Designing a minibinder against a bacterial IS66 family transposase

A helical surface that mixes hydrophobic and charged side chains poses an awkward chemical problem: a binder has to cover the greasy parts without stripping water from charges it cannot pair. This site on a bacterial IS66 family transposase was such a surface, with methionines, leucines and valines lying among acidic, basic and amide groups.

Target sequence, possibly one domain of the protein: MNTDIKSLIPSMHAELKRMQSRVAELQVSLQQGSSDEKAIREEISRMNLRQVEIMDAMVEIQEYILGKQEALLALLRERKSLLTAKEALEKKNKEYEEKLFLKSCKLLKDK

Starting minibinder, 81 residues: MTLDEIIEYVREAFPDDPEVAQELIDALRKIDSGELTAEEFLRIMRRVRRLLRGYGSKYKEFLALILKNSPDLIDLFFKLP

The starting binder faced the target with helices 3, 4 and 5 and its final loop. Each candidate was made by mutating the incumbent, meaning the best design up to that point. All structures and binding effects here were inferred by computation, and none was observed in an experiment.

1. L42->I with F77->L was likely a large improvement. On helix 3, I42 touched the target's Q62 and L66, as leucine had. On helix 5, L77 kept the ring's contacts with target M55, M58 and V59 and the backbone hydrogen bond to Q62, but no longer leaned against that glutamine. A smaller side chain may have let the helix settle better, though neither mutation was tested alone. Both were carried forward.

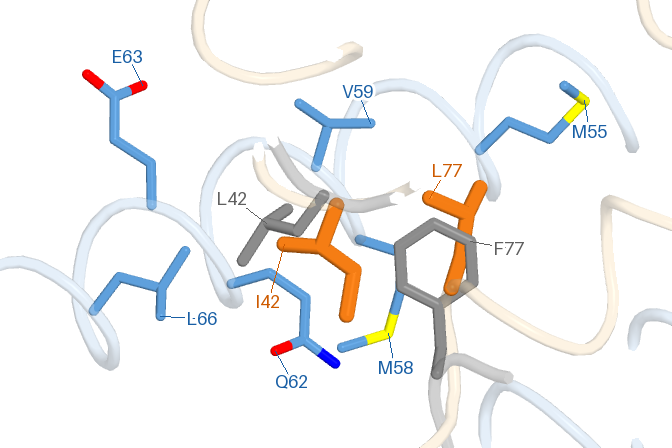
L42->I and F77->L near target M55, M58, V59, Q62 and L66, with old side chains gray, new ones orange and target residues blue. Each close-up shows one of several predicted models, with close polar atoms joined by dashes; only those that persist from model to model count as bonds in the text.

2. The L80->I variant looked like a better binder than the incumbent in the prediction. This residue in the final loop rested against the target's I9 both before and after, so the contacts did not explain the gain. Isoleucine branches closer to the backbone and may have steadied the loop. Elsewhere, binder Y59 came against target D56. The mutation was kept.

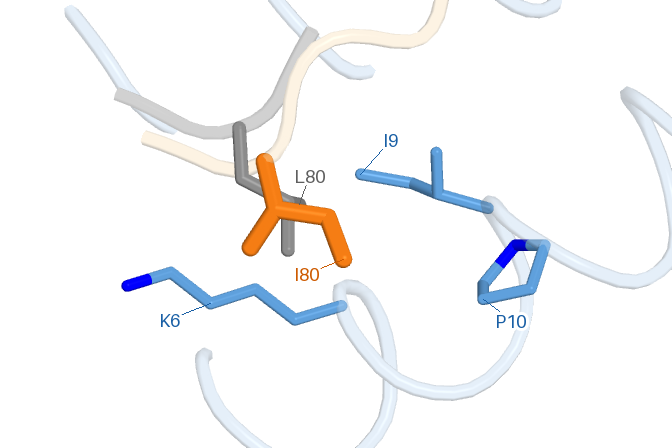
L80->I beside target K6, I9 and P10.

3. With A64->L and L67->I, recognition of the target was predicted to improve. On helix 4, alanine had only grazed the target's V52, whereas L64 reached both N48 and V52. I67 kept target Q51 and M55 and exchanged N48 for V52, while binder Y59 gained a hydrogen bond to target D56. The pair plausibly enclosed that valine more completely, and both mutations joined the incumbent.

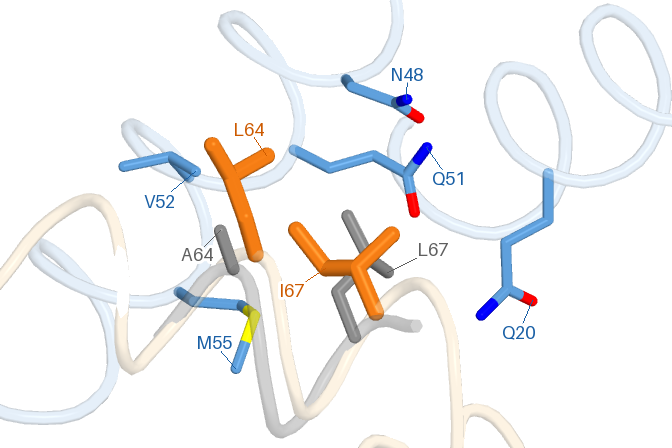
A64->L and L67->I near target N48, Q51, V52 and M55.

4. I67->Y was likely a severe setback. The tyrosine reached the target's Q20 and hydrogen-bonded to Q51, but let go of V52. Binder L64 and I66 also lost contacts, and binder R50 lost its salt bridge to target E63. The ring was probably too bulky for helix 4 to sit as before, a cost the new hydrogen bond could not repay. I67 stayed.

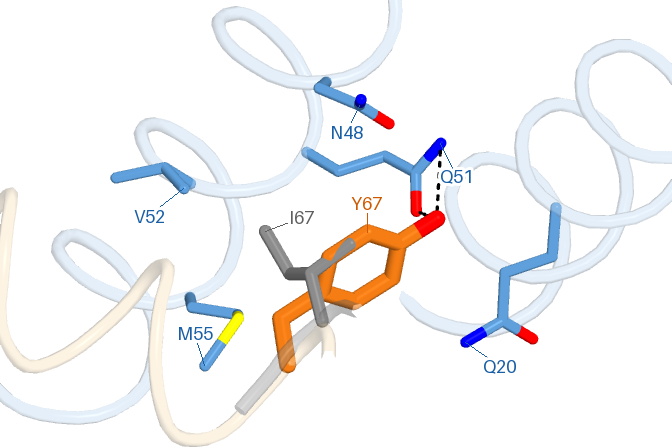
I67->Y among target Q20, Q51, V52 and M55.

5. The variant with M45->N and R50->Y looked, by computation, like a far worse binder than the incumbent. On helix 3, M45 had covered the target's V59 and R50 had paired with its E63. The candidate could not be placed reliably on the target, so its contacts were unknown. Losing the hydrophobic cover, the charge pair or both could have been responsible, and neither mutation was kept.

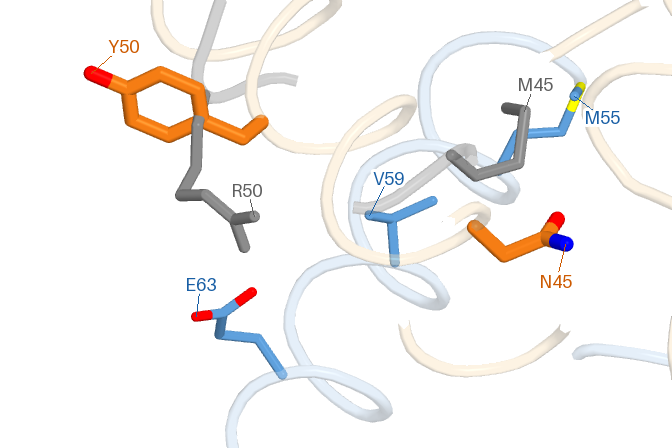
M45->N and R50->Y, overlaid on the incumbent's pose, near target M55, V59 and E63.

6. With E39->R and K79->E, recognition was expected to continue essentially unaltered. E39 on helix 3 had no consistent partner, and arginine only brushed the target's L66 and Q69. Loop residue 79 hydrogen-bonded to target Q62 through its backbone before and after, which may explain why reversing its charge mattered so little. The incumbent stood.

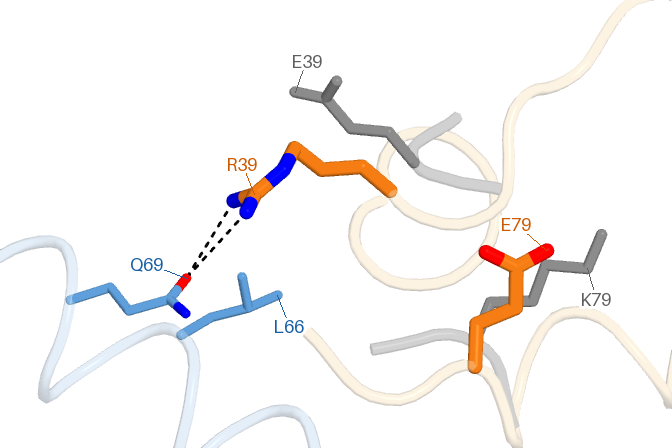
E39->R and K79->E with target L66 and Q69.

7. E39->R with L73->M was likely a wash. This time R39 lay against the target's L66 and hydrogen-bonded to Q69, while residue 73 on helix 5 made no lasting contact in either form. Binder R46 gained a salt bridge to target E70 but left L66. These changes at the rim apparently brought no net benefit, and the mutations were dropped.

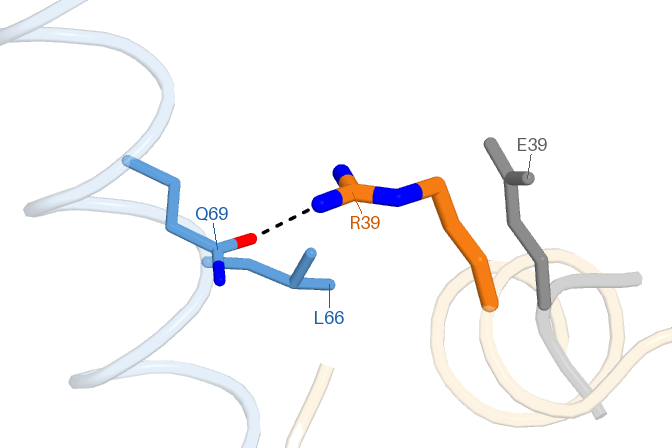
E39->R beside target L66 and Q69.

8. The variant with R49->H and F78->K was modelled as a far worse binder than the incumbent. R49 on helix 3 had formed salt bridges with the target's D56 and E60, and histidine held neither. F78 on helix 5 had nestled among target I9, M12, H13, L16, I54 and M58, of which lysine retained only H13. A charged anchor and a hydrophobic one went together, so the blame could not be divided. Both mutations were discarded.

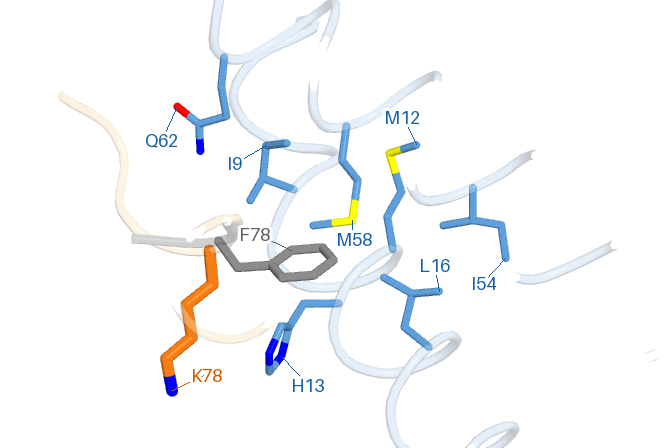
F78->K near target I9, M12, H13, L16, I54 and M58.

9. With D75->L, recognition was predicted to deteriorate sharply. The aspartate on helix 5 had hydrogen-bonded to the target's H13 and formed a salt bridge with K17. Leucine is similar in shape but can do neither, and no dependable binding arrangement emerged. This single mutation suggested that those polar interactions helped position the binder. D75 was retained.

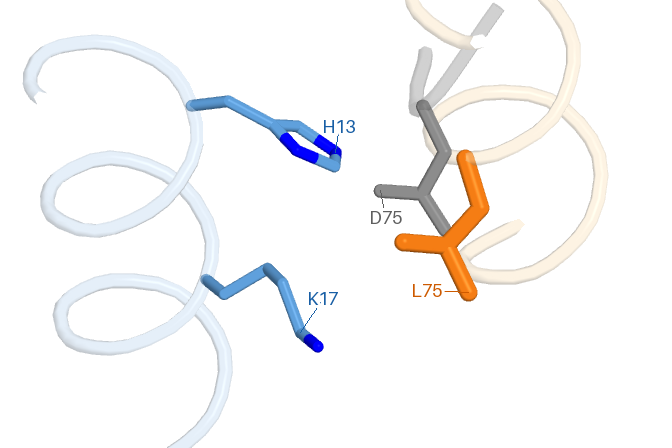
D75->L next to target H13 and K17.

10. E61->Q was likely neutral. Neither glutamate nor glutamine at this helix 4 position engaged the target consistently, so removing the charge presumably left the interface undisturbed. The incumbent was unchanged.

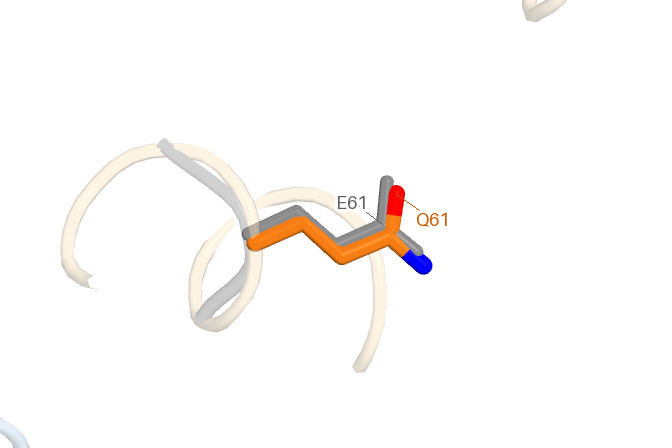
E61->Q, with no target residue near enough to be drawn.

11. The variant with D75->L and L77->P looked like a much poorer binder in the prediction. It again removed the aspartate's links to target H13 and K17, and also the leucine that lay over M55 and V59. Proline lacks a backbone amide hydrogen and may have distorted helix 5. The candidate had no trustworthy placement, but D75->L alone had done the same, so the proline's own cost remained unknown. Neither was adopted.

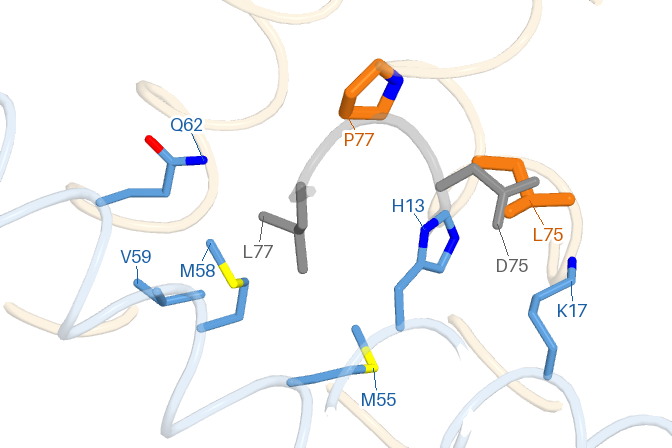
D75->L and L77->P, overlaid on the incumbent's pose, near target H13, K17, M55, V59 and Q62.

12. With K60->S and P81->Q, recognition was expected to deteriorate greatly. K60 on helix 4 had lain against the target's V52, which serine hardly reached. The terminal P81 had rested on target I65, whereas glutamine only skimmed K6, L66 and Q69. Each mutation seemed to give up nonpolar contact, since even lysine offers a long hydrocarbon stem. Their effects were not separated, and both were rejected.

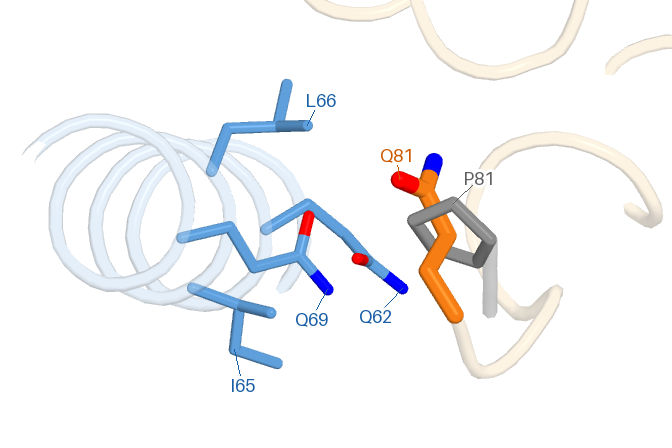
P81->Q near target Q62, I65, L66 and Q69.

13. F78->L was likely a setback. Leucine kept only the target's H13, losing the hydrophobic cluster that had surrounded the ring. Helix 3 contacts shifted too, and binder R49 lost its salt bridge to target E60. Being hydrophobic was apparently not enough without phenylalanine's reach and flat shape. F78 stayed.

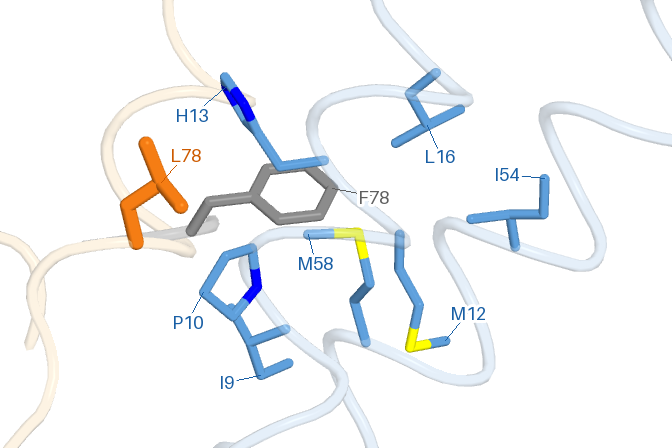
F78->L among target I9, M12, H13, L16, I54 and M58.

14. The F78->D variant looked like a worse binder than the incumbent when modelled. Aspartate likewise touched only the target's H13, and binder Y59 lost its hold on target D56. A charged side chain fared broadly as leucine had, suggesting that the main cost was vacating the pocket. The mutation was set aside.

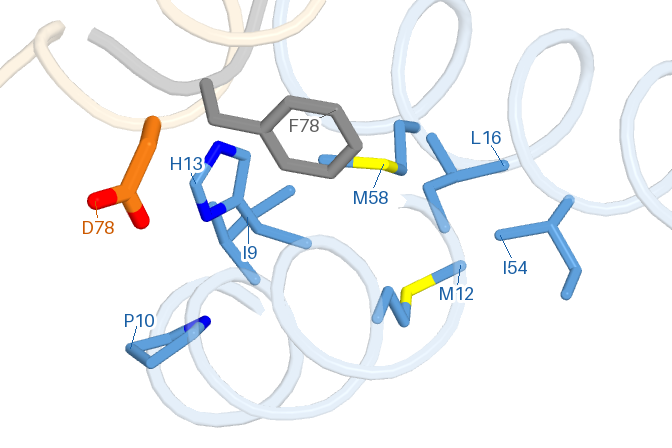
F78->D with target I9, M12, H13, L16, I54 and M58.

15. With R46->L and F78->W, recognition was predicted to fall off steeply. On helix 3, L46 touched the target's V59 and E63 but could not replace arginine's salt bridge to E63, and binder R50 lost its bridge to that glutamate as well. Tryptophan, though aromatic, contacted only target H13 and was perhaps too large for the pocket. Either mutation could have driven the decline, and neither was kept.

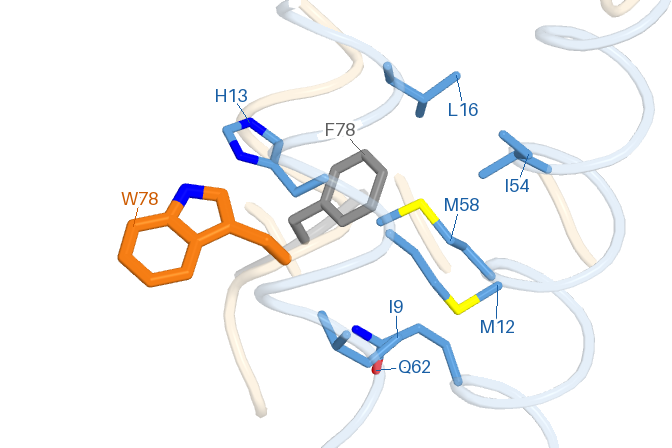
F78->W near target I9, M12, H13, L16, I54 and M58.

16. F78->M with K79->R was likely a step backward. Methionine met the target's I9, P10 and H13 but missed M12, L16, I54 and M58, while R79 lost the backbone hydrogen bond to target Q62. A flexible chain seemed a poor substitute for the ring, although the loop mutation may have contributed. The incumbent remained.

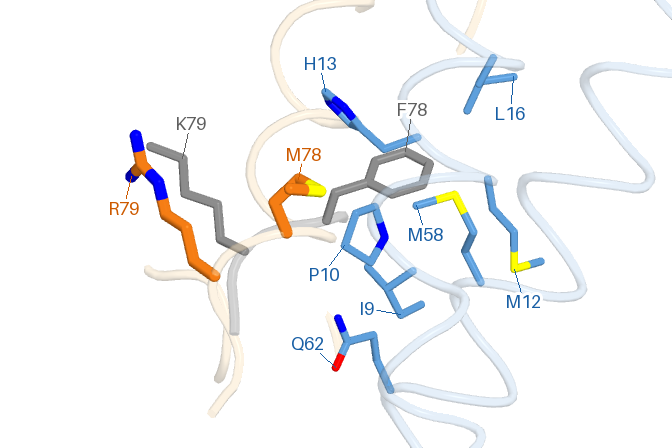
F78->M and K79->R near target I9, P10, H13, M58 and Q62.

17. The I66->V variant looked like neither a better nor a worse binder in the prediction. Valine is one carbon smaller but still reached the target's M55 from helix 4, and binder L77 picked up target M58. The extra carbon appeared dispensable, but with nothing gained, I66 stayed.

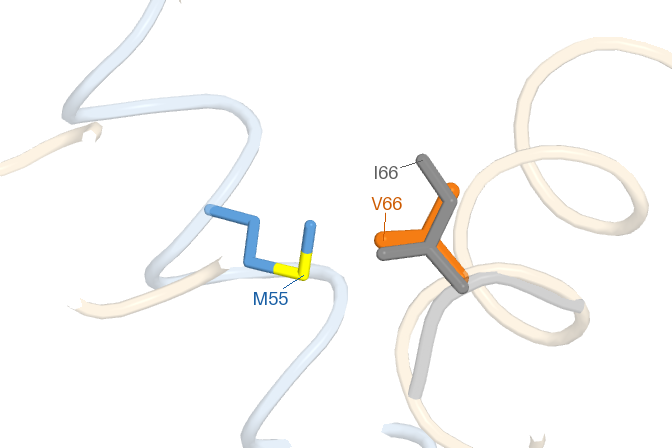
I66->V beside target M55.

18. With R49->Y, recognition was expected to deteriorate badly. Arginine had bridged the target's D56 and E60 while lying along V59, whereas tyrosine made only glancing contact with D56. Binder Y59 also lost its hydrogen bond to that aspartate. Because this mutation came alone, it supported the inference that the acidic patch needed a long, positively charged partner. R49 was retained.

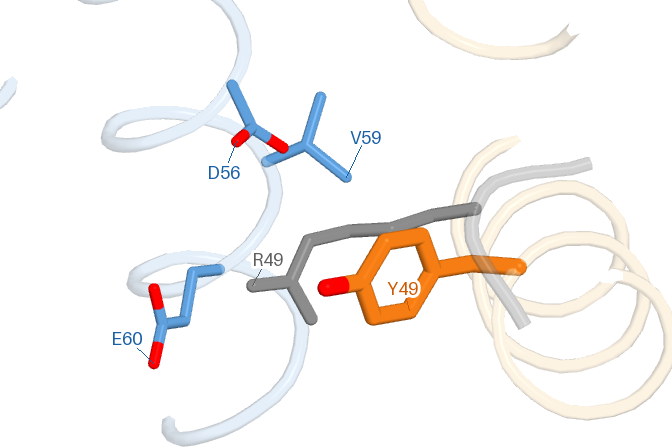
R49->Y facing target D56, V59 and E60.

The best design overall was candidate 3, which carried L42->I, A64->L, L67->I, F77->L and L80->I. It was predicted to be a far better binder than the starting design, and its interface was modelled with confidence.

Final sequence: MTLDEIIEYVREAFPDDPEVAQELIDALRKIDSGELTAEEFIRIMRRVRRLLRGYGSKYKEFLLLIIKNSPDLIDLLFKIP

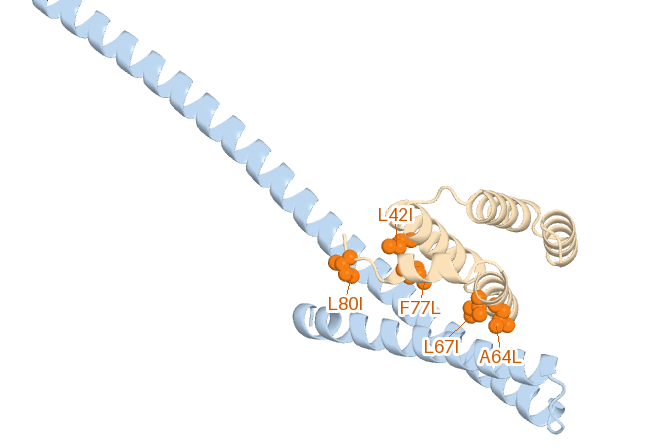
The final complex, with the target pale blue, the binder pale orange and side chains that differ from the start as orange spheres.

The predictions favored a binder that covered the target's V52, M55 and V59 with medium-sized nonpolar side chains: M45, L63, L64, I67, I74 and L77, with isoleucine or valine at 66. Isoleucine was preferred to leucine at binder position 80, against target I9, while I42 was supported only together with L77. The pocket around target M12, L16, I54 and M58 suited the binder's F78, and no smaller, larger or charged replacement that was tried reproduced its contacts.

Around that core, the predictions favored complementary charges: binder R49 against target D56 and E60, and binder D75 against target H13 and K17. The binder's R46 and R50, both paired with target E63, also seemed worth keeping, as did its M45, K60 and P81, though these were changed only in double mutants. Mutations at binder positions 39, 61 and 73 offered little. The things to avoid were tyrosine at 67, replacing the phenylalanine at 78, and trading a paired charge for a side chain that could not make the same salt bridge.